Designing a small helical binder against a Hymenobacter protein

An arginine stands on one strand of this target, offering a positive charge at its tip and a hydrocarbon stem below, with aromatic side chains nearby. The target is an Immunity protein 52 domain-containing protein from Hymenobacter, possibly just one domain of it. The binder is a 68-residue minibinder with two helices. All structures and binding changes here are a computer model's predictions, not experimental observations.

Target sequence: MHTIQFLGAYWYNRPQTLTQCVQQLAAFLVALQQHNAQLYGNWFEKAPSKQAALLKPVQLDYSSVLQVFPKNAGEASLPETSFRVGLWNGARKEQEAIQLSVALGSRETKYFPNNCLIRLRESIAAQAFYAEKANIAELEHLLRRAWQPEWLVLQ

Starting binder sequence: KKKHFNWSERDIYEEYKDHMTFLIERLKASTDPEEKVKLIEMMKASYDNYLEELAEFAKAADDDDDDD

The arginine is the target's Arg119. The binder's first helix lies along it and reaches the target's Tyr10 and Trp151, while the second helix meets the target's Arg84 and a loop running from Thr109 to Pro113. Each round makes one or more substitutions in the parent, the best binder so far, and is judged against that parent.

Round 1 makes Glu35→Met, which is expected to hurt binding. The glutamate, in the second helix, only grazes the target's Tyr12, and with methionine the model cannot place the binder reliably. So faint a contact does not explain the result. The starting design remains the parent.

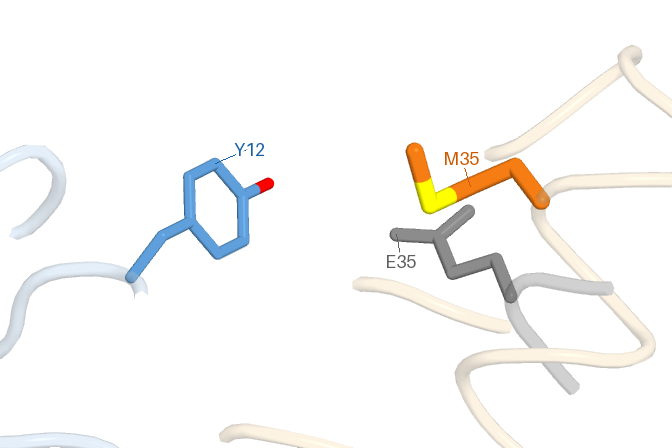
Glu35→Met near the target's Tyr12, with the old side chain gray, the new one orange and target residues blue. Here and below, any dashes link polar atoms that lie close in one sampled model; the text counts only contacts that most of the models share.

In round 2, Arg26→Gln is also expected to hurt, and it is dropped. The arginine, in the first helix, rests against the target's Trp151, whereas the glutamine variant has no dependable docked structure. A long, positively charged side chain suits the face of a tryptophan ring, and the shorter, neutral glutamine may be a poor replacement.

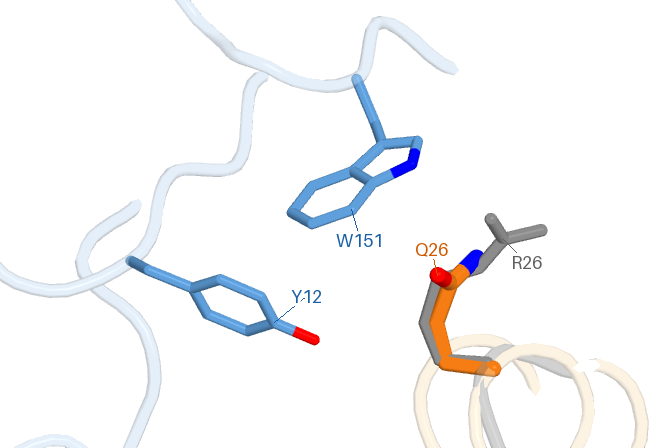
Arg26→Gln laid onto the earlier design's pose, with the target's Tyr12 and Trp151.

Round 3 combines Glu15→Asp, Ser46→Asn and Glu53→Asp, and the set is expected to help. In the first helix, Glu15 only brushes the target's Ser101 and Arg119, but Asp15 makes a hydrogen bond to the serine and a salt bridge to the arginine. In the second helix, Asp53 likewise turns a marginal contact with the target's Arg84 into a salt bridge, and Asn46 lies against the target's Phe112 as the serine did. The binder's His19 also gains a hydrogen bond to the target's Tyr10. The shorter acids plausibly hold their charges in better positions, though no single substitution can be credited. All three enter the new parent.

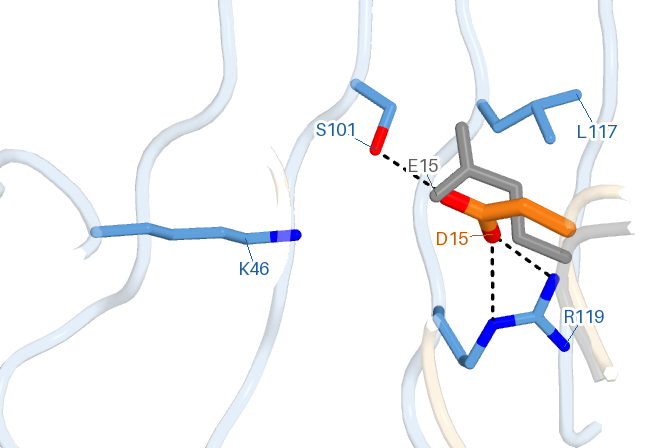
Glu15→Asp with the target's Lys46, Ser101, Leu117 and Arg119.

Round 4 tries Phe57→Tyr, with no real change expected. Neither ring holds a lasting contact with the target from this spot in the second helix, so the added hydroxyl has no evident partner there. The parent keeps phenylalanine.

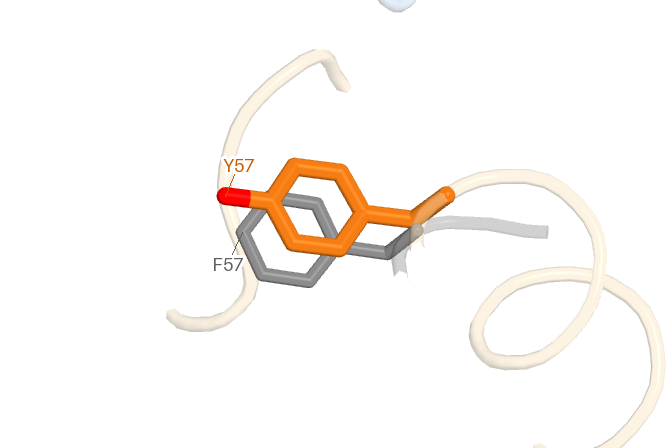
Phe57→Tyr, with no target residue near enough to draw.

Ala45→Asp, in round 5, is expected to neither help nor hurt. The aspartate preserves this second-helix position's contact with the target's Tyr111 and adds a hydrogen bond to the backbone of the target's Phe112. Meanwhile, the binder's His4 and Met42 lose touch with the target's Pro48 and Thr109, respectively. Those losses, or the cost of taking a charge out of water, may cancel the new bond. Alanine stays.

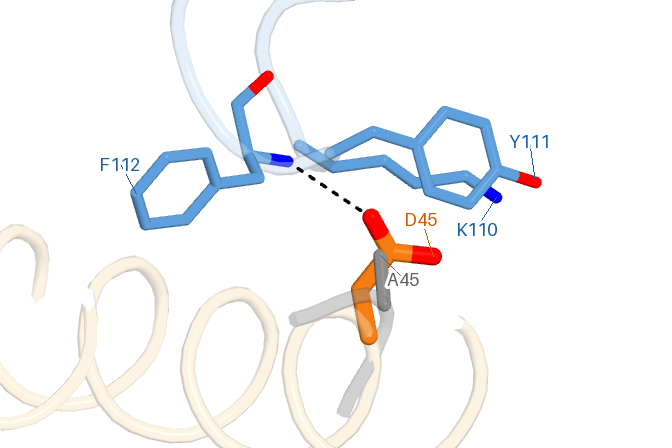
Ala45→Asp beside the target's Lys110, Tyr111 and Phe112.

Round 6 brings His19→Tyr, which is expected to hurt severely. The histidine nestles among the target's Tyr10, Phe112 and Leu117 and hydrogen-bonds to Tyr10. With tyrosine, no trustworthy complex emerges. The likely reason is that the larger ring overfills the space and cannot put a polar atom where histidine does. The variant is discarded.

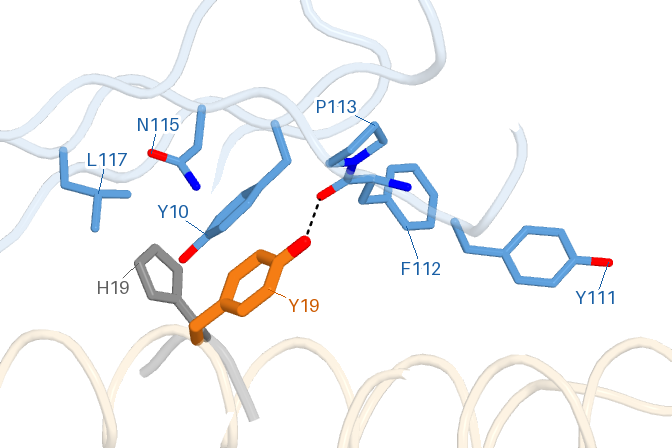
His19→Tyr among the target's Tyr10, Phe112, Asn115 and Leu117.

For Phe5→Glu, in round 7, predicted binding is about unchanged. In the parent, this residue of the binder's N-terminal loop touches the target's Arg84 and Val85, while the glutamate finds no regular partner. The binder's Asp11 loses its hydrogen bond to the target's Gln99, but the binder's Arg10 gains a salt bridge to the target's Glu94. Since Phe5 touched different residues in the starting design, the loop may be too mobile to anchor anything. The parent stands.

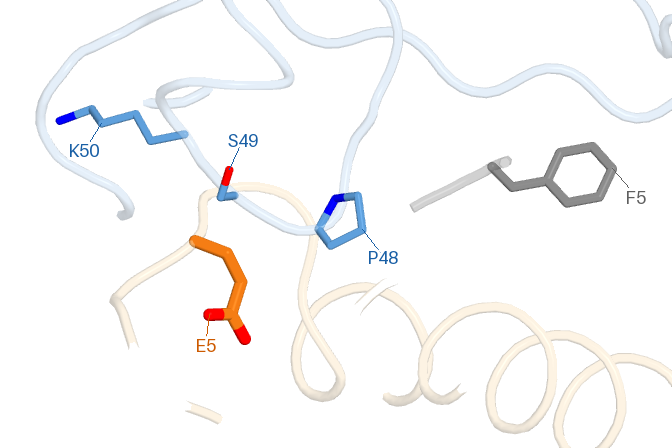
Phe5→Glu near the target's Pro48, Ser49 and Lys50, with the old binder laid onto the new pose.

Round 8 groups Phe5→Gln, Asn6→Asp and Glu14→Asn, which together are expected to hurt. Neither new loop residue engages the target, although Asn6 hardly did so before. In the first helix, Asn14 retains a backbone hydrogen bond with the target's Arg119 but gives up the glutamate's salt bridges to that residue and to the target's Arg121. Losing Phe5 was tolerated in round 7, so the missing charge is a reasonable suspect, though it is not tested alone. None of the three is kept.

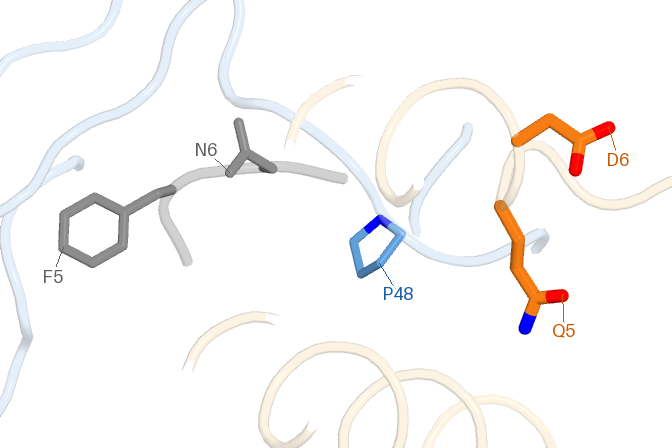
Phe5→Gln and Asn6→Asp near the target's Pro48, with the old binder laid onto the new pose.

In round 9, Glu41→Tyr is expected to hurt. Both side chains lie against the target's Lys110 from the second helix, and the variant loses a contact between the binder's Arg10 and the target's Arg121. An acid may suit the neighbouring lysine better than a neutral ring does, even without a salt bridge. Glutamate is retained.

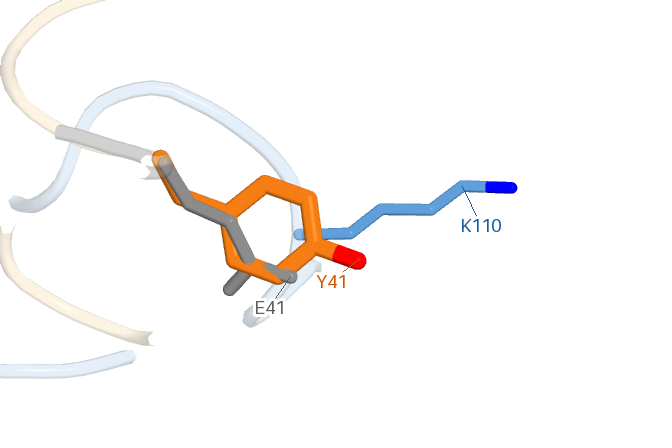
Glu41→Tyr beside the target's Lys110, with the old binder laid onto the new pose.

Round 10 applies Glu14→Thr, Glu41→Gln and Ala45→Arg, a combination expected to hurt. Thr14 has no salt bridges and scarcely reaches the target's Arg119, and Gln41 keeps only a faint contact with the target's Lys110. Arg45 lies along the target's Tyr111 and Phe112. The blame cannot be divided, but removing two acids and adding a base plausibly works against a surface this rich in positive charge. The parent is unchanged.

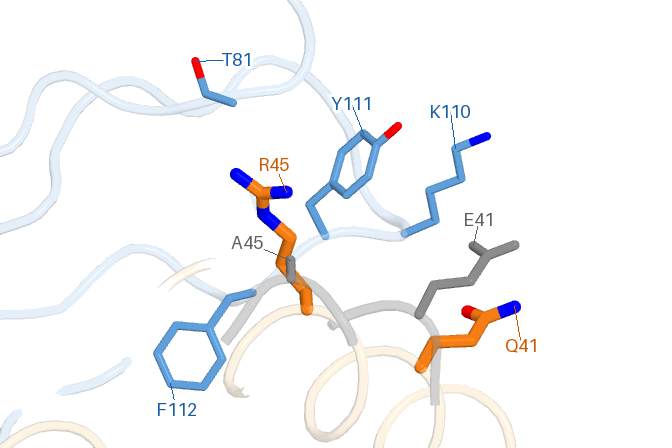
Ala45→Arg and Glu41→Gln with the target's Lys110, Tyr111 and Phe112.

Phe22→Arg follows in round 11 and is expected to hurt. The phenylalanine, in the first helix, sits against the target's Tyr10 and Trp151. The arginine instead reaches the target's Phe6 and Gln155, and the binder settles in a different position. The new contacts apparently fail to replace a nonpolar ring fitted against aromatic neighbours, and Phe22 stays.

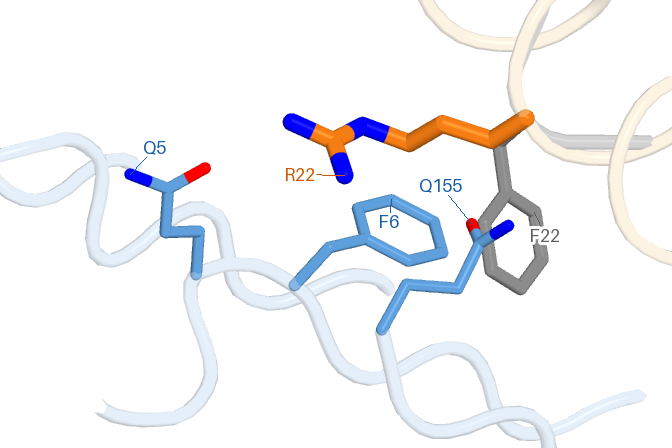
Phe22→Arg with the target's Gln5, Phe6 and Gln155, the old binder laid onto the new pose.

Round 12 tests Lys38→Val, and the expected effect is neutral. The lysine, in the second helix, only skims the target's Thr109, and the valine makes no persistent contact. Although the binder moves on the target, this side chain seems to contribute little. The substitution is not adopted.

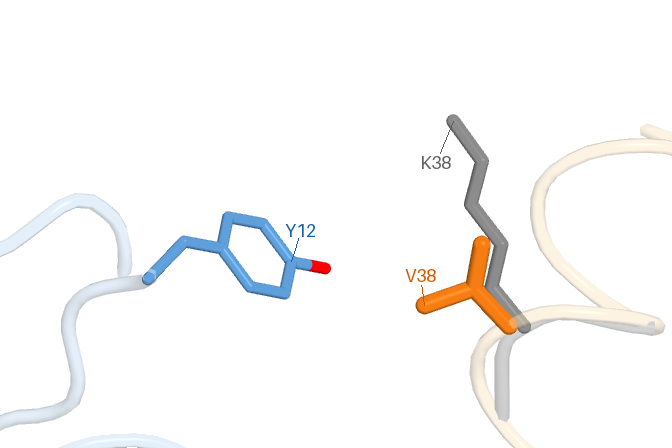
Lys38→Val near the target's Tyr12, with the old binder laid onto the new pose.

In round 13, Asp11→Asn is expected to help. The aspartate, early in the first helix, hydrogen-bonds to the target's Gln99 and forms a salt bridge with its Arg121, but also sits near its negatively charged Glu94. Asparagine still touches Gln99, though both bonds go. Relief from repulsion may outweigh them, which shows why a charge must be judged against all its neighbours. This variant becomes the parent.

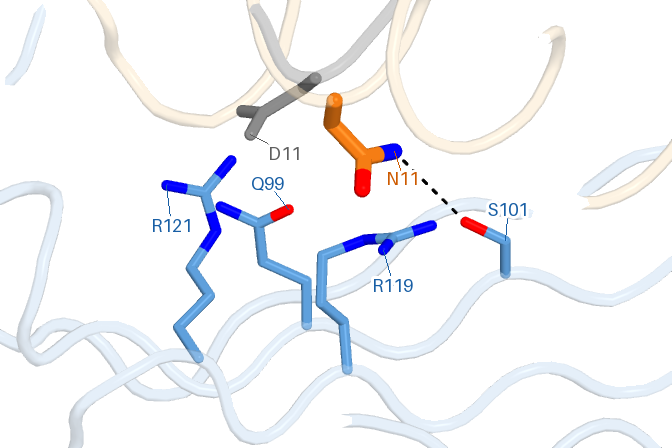
Asp11→Asn with the target's Gln99, Ser101, Arg119 and Arg121.

Round 14 makes Asn6→Thr, Asp15→Tyr and Asp53→Trp, and they are expected to hurt greatly. The model finds no convincing way to dock this variant. Asn6 has only glancing contacts in the parent, but Asp15 bonds to the target's Ser101 and Arg119, and Asp53 pairs with its Arg84. Bulky rings probably both break these bonds and crowd the interface, although the individual effects are unknown. The set is rejected.

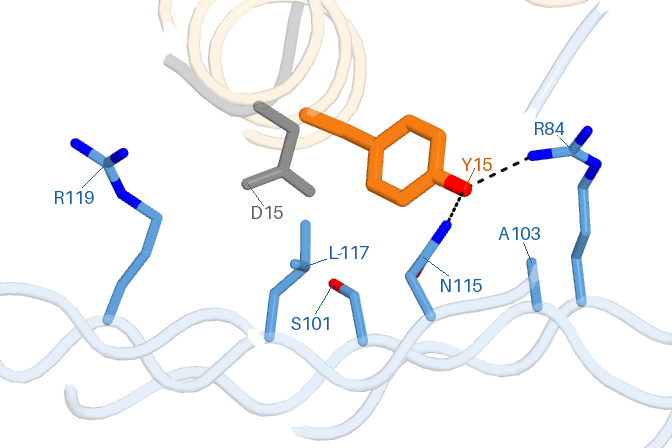
Asp15→Tyr among the target's Ser101, Asn115, Leu117 and Arg119.

Asn46→Ile, in round 15, is expected to hurt by a large margin. Isoleucine meets the target's Pro113 in place of Phe112, and the binder's Leu23 also loses Phe112. Serine and asparagine both sit against that ring, so a branched, nonpolar side chain may disturb how the helices fit around the target's loop. Asparagine remains.

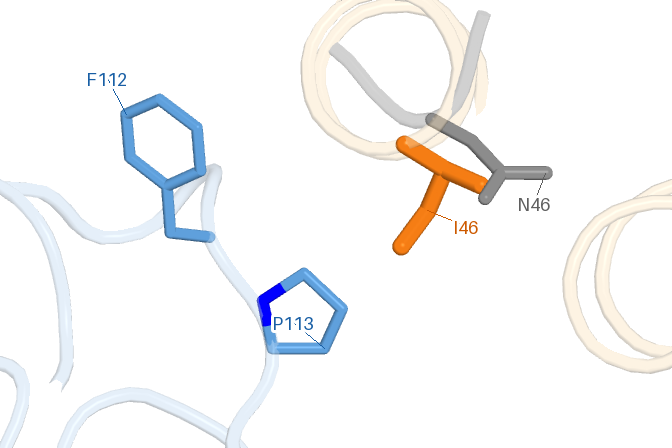
Asn46→Ile beside the target's Phe112 and Pro113.

Round 16 tries Asp18→Ile, which is expected to help. The aspartate, in the first helix, touches the target's Phe6 and forms a salt bridge with its Arg119. Isoleucine gives up the bridge and makes nonpolar contact with the target's Phe6, Leu117 and Arg119. In addition, the binder's Asn11 gains hydrogen bonds to Arg119, and the binder's Glu52 pairs with the target's Arg84. This patch appears to prefer hydrocarbon, perhaps because the binder's Glu14 and Asp15 already serve the arginine's charge. Ile18 joins the parent.

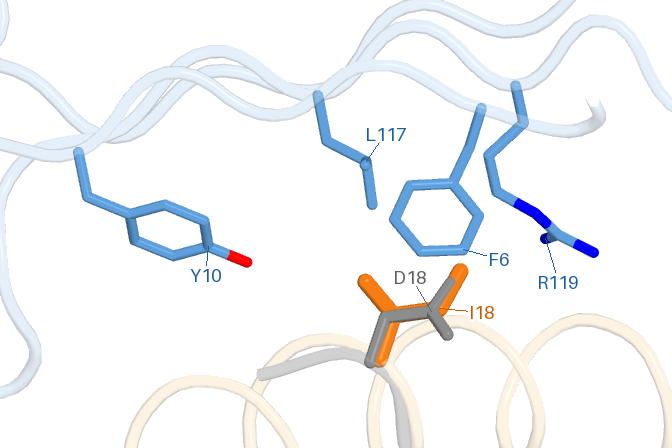
Asp18→Ile with the target's Phe6, Tyr10, Leu117 and Arg119.

Round 17 repeats Phe57→Tyr in this parent, and again little difference is expected. The tyrosine now reaches the target's Pro48, which the phenylalanine does not, while the binder's Asn11 loses its backbone hydrogen bond with the target's Arg119. The exchange seems even, and the parent is kept.

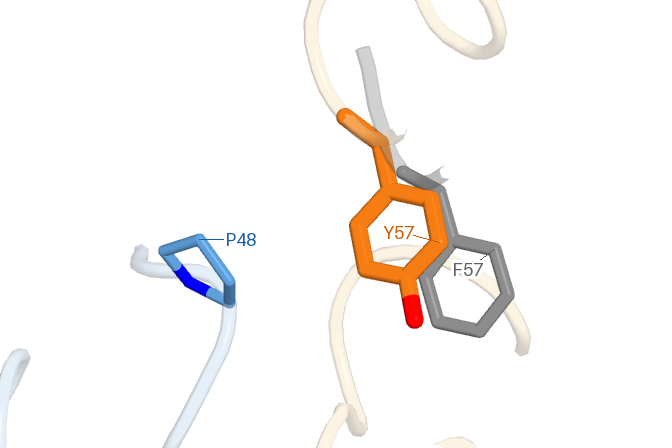
Phe57→Tyr beside the target's Pro48.

With Ser8→Ala, in round 18, binding is expected to hold steady. The loop serine hydrogen-bonds to the target's Glu94, whereas alanine touches the target's Pro48 as the binder repositions. The binder's Arg10 takes up a salt bridge with Glu94, possibly compensating, and its Asn11 loses a hydrogen bond to the target's Arg119. Serine stays.

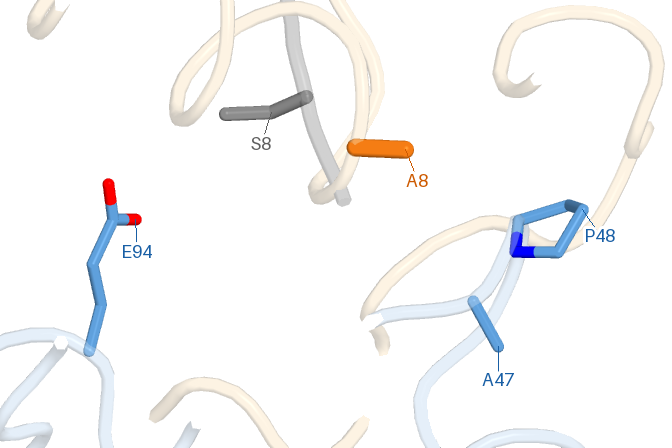
Ser8→Ala with the target's Ala47, Pro48 and Glu94.

Round 19 makes Asp66→Ser, which is expected to leave binding much as it is. The aspartate, in the binder's acidic tail, forms a salt bridge with the target's Lys50, and the serine has no stable partner. An exposed ion pair on a presumably flexible tail is often worth little. The substitution is not carried forward.

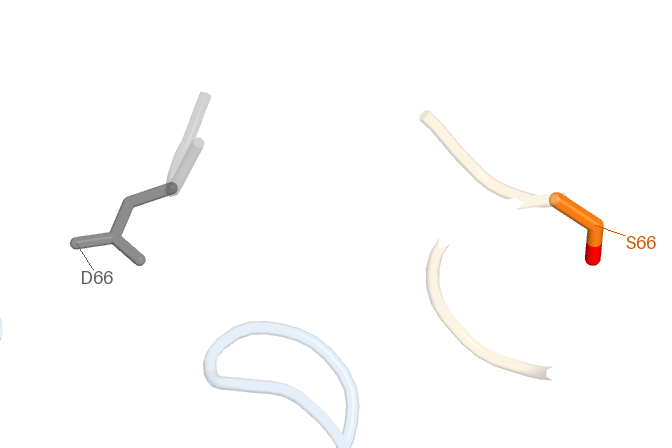
Asp66→Ser, with the old binder laid onto the new pose and no target residue close enough to draw.

The best design overall is the parent from round 16, carrying Asp11→Asn, Glu15→Asp, Asp18→Ile, Ser46→Asn and Glu53→Asp. It is predicted to bind far better than the starting design, and the model is confident of its interface.

Final binder sequence: KKKHFNWSERNIYEDYKIHMTFLIERLKASTDPEEKVKLIEMMKANYDNYLEDLAEFAKAADDDDDDD

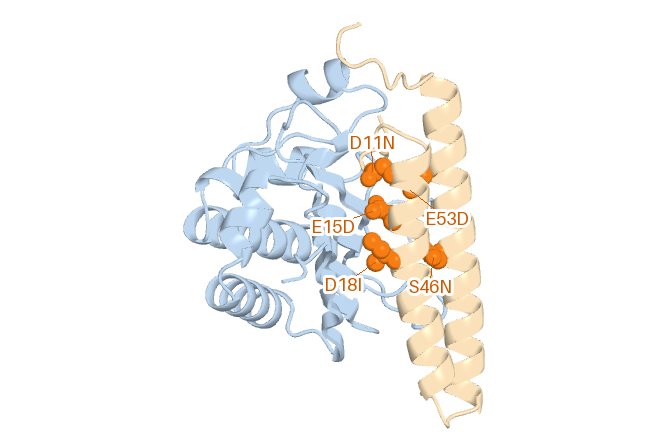
The final complex, with the target pale blue, the binder pale orange and side chains that differ from the start as orange spheres.

The predictions favor a first helix that meets the target's Arg119 with several kinds of chemistry: a neutral amide at binder position 11, acids at 14 and 15, and a nonpolar side chain at 18 that also covers the target's Phe6 and Leu117. Further along, they favor His19 bonded to the target's Tyr10, with Phe22 and Arg26 against its Trp151. On the second helix, they favor an acid at 41 beside the target's Lys110, a small polar residue at 46 against its Phe112, and an acid at 53 facing its Arg84. The support for the acids at 14, 15 and 53 comes only from grouped substitutions.

The predictions argue against a larger ring at binder position 19, isoleucine at 46, a charge at 18 or 22, and an acid at 11 near the target's Glu94. They also disfavor methionine at 35, for reasons that remain unclear. Positions 5, 8, 38, 45, 57 and 66 each tolerate the single substitution tried, with no expected gain.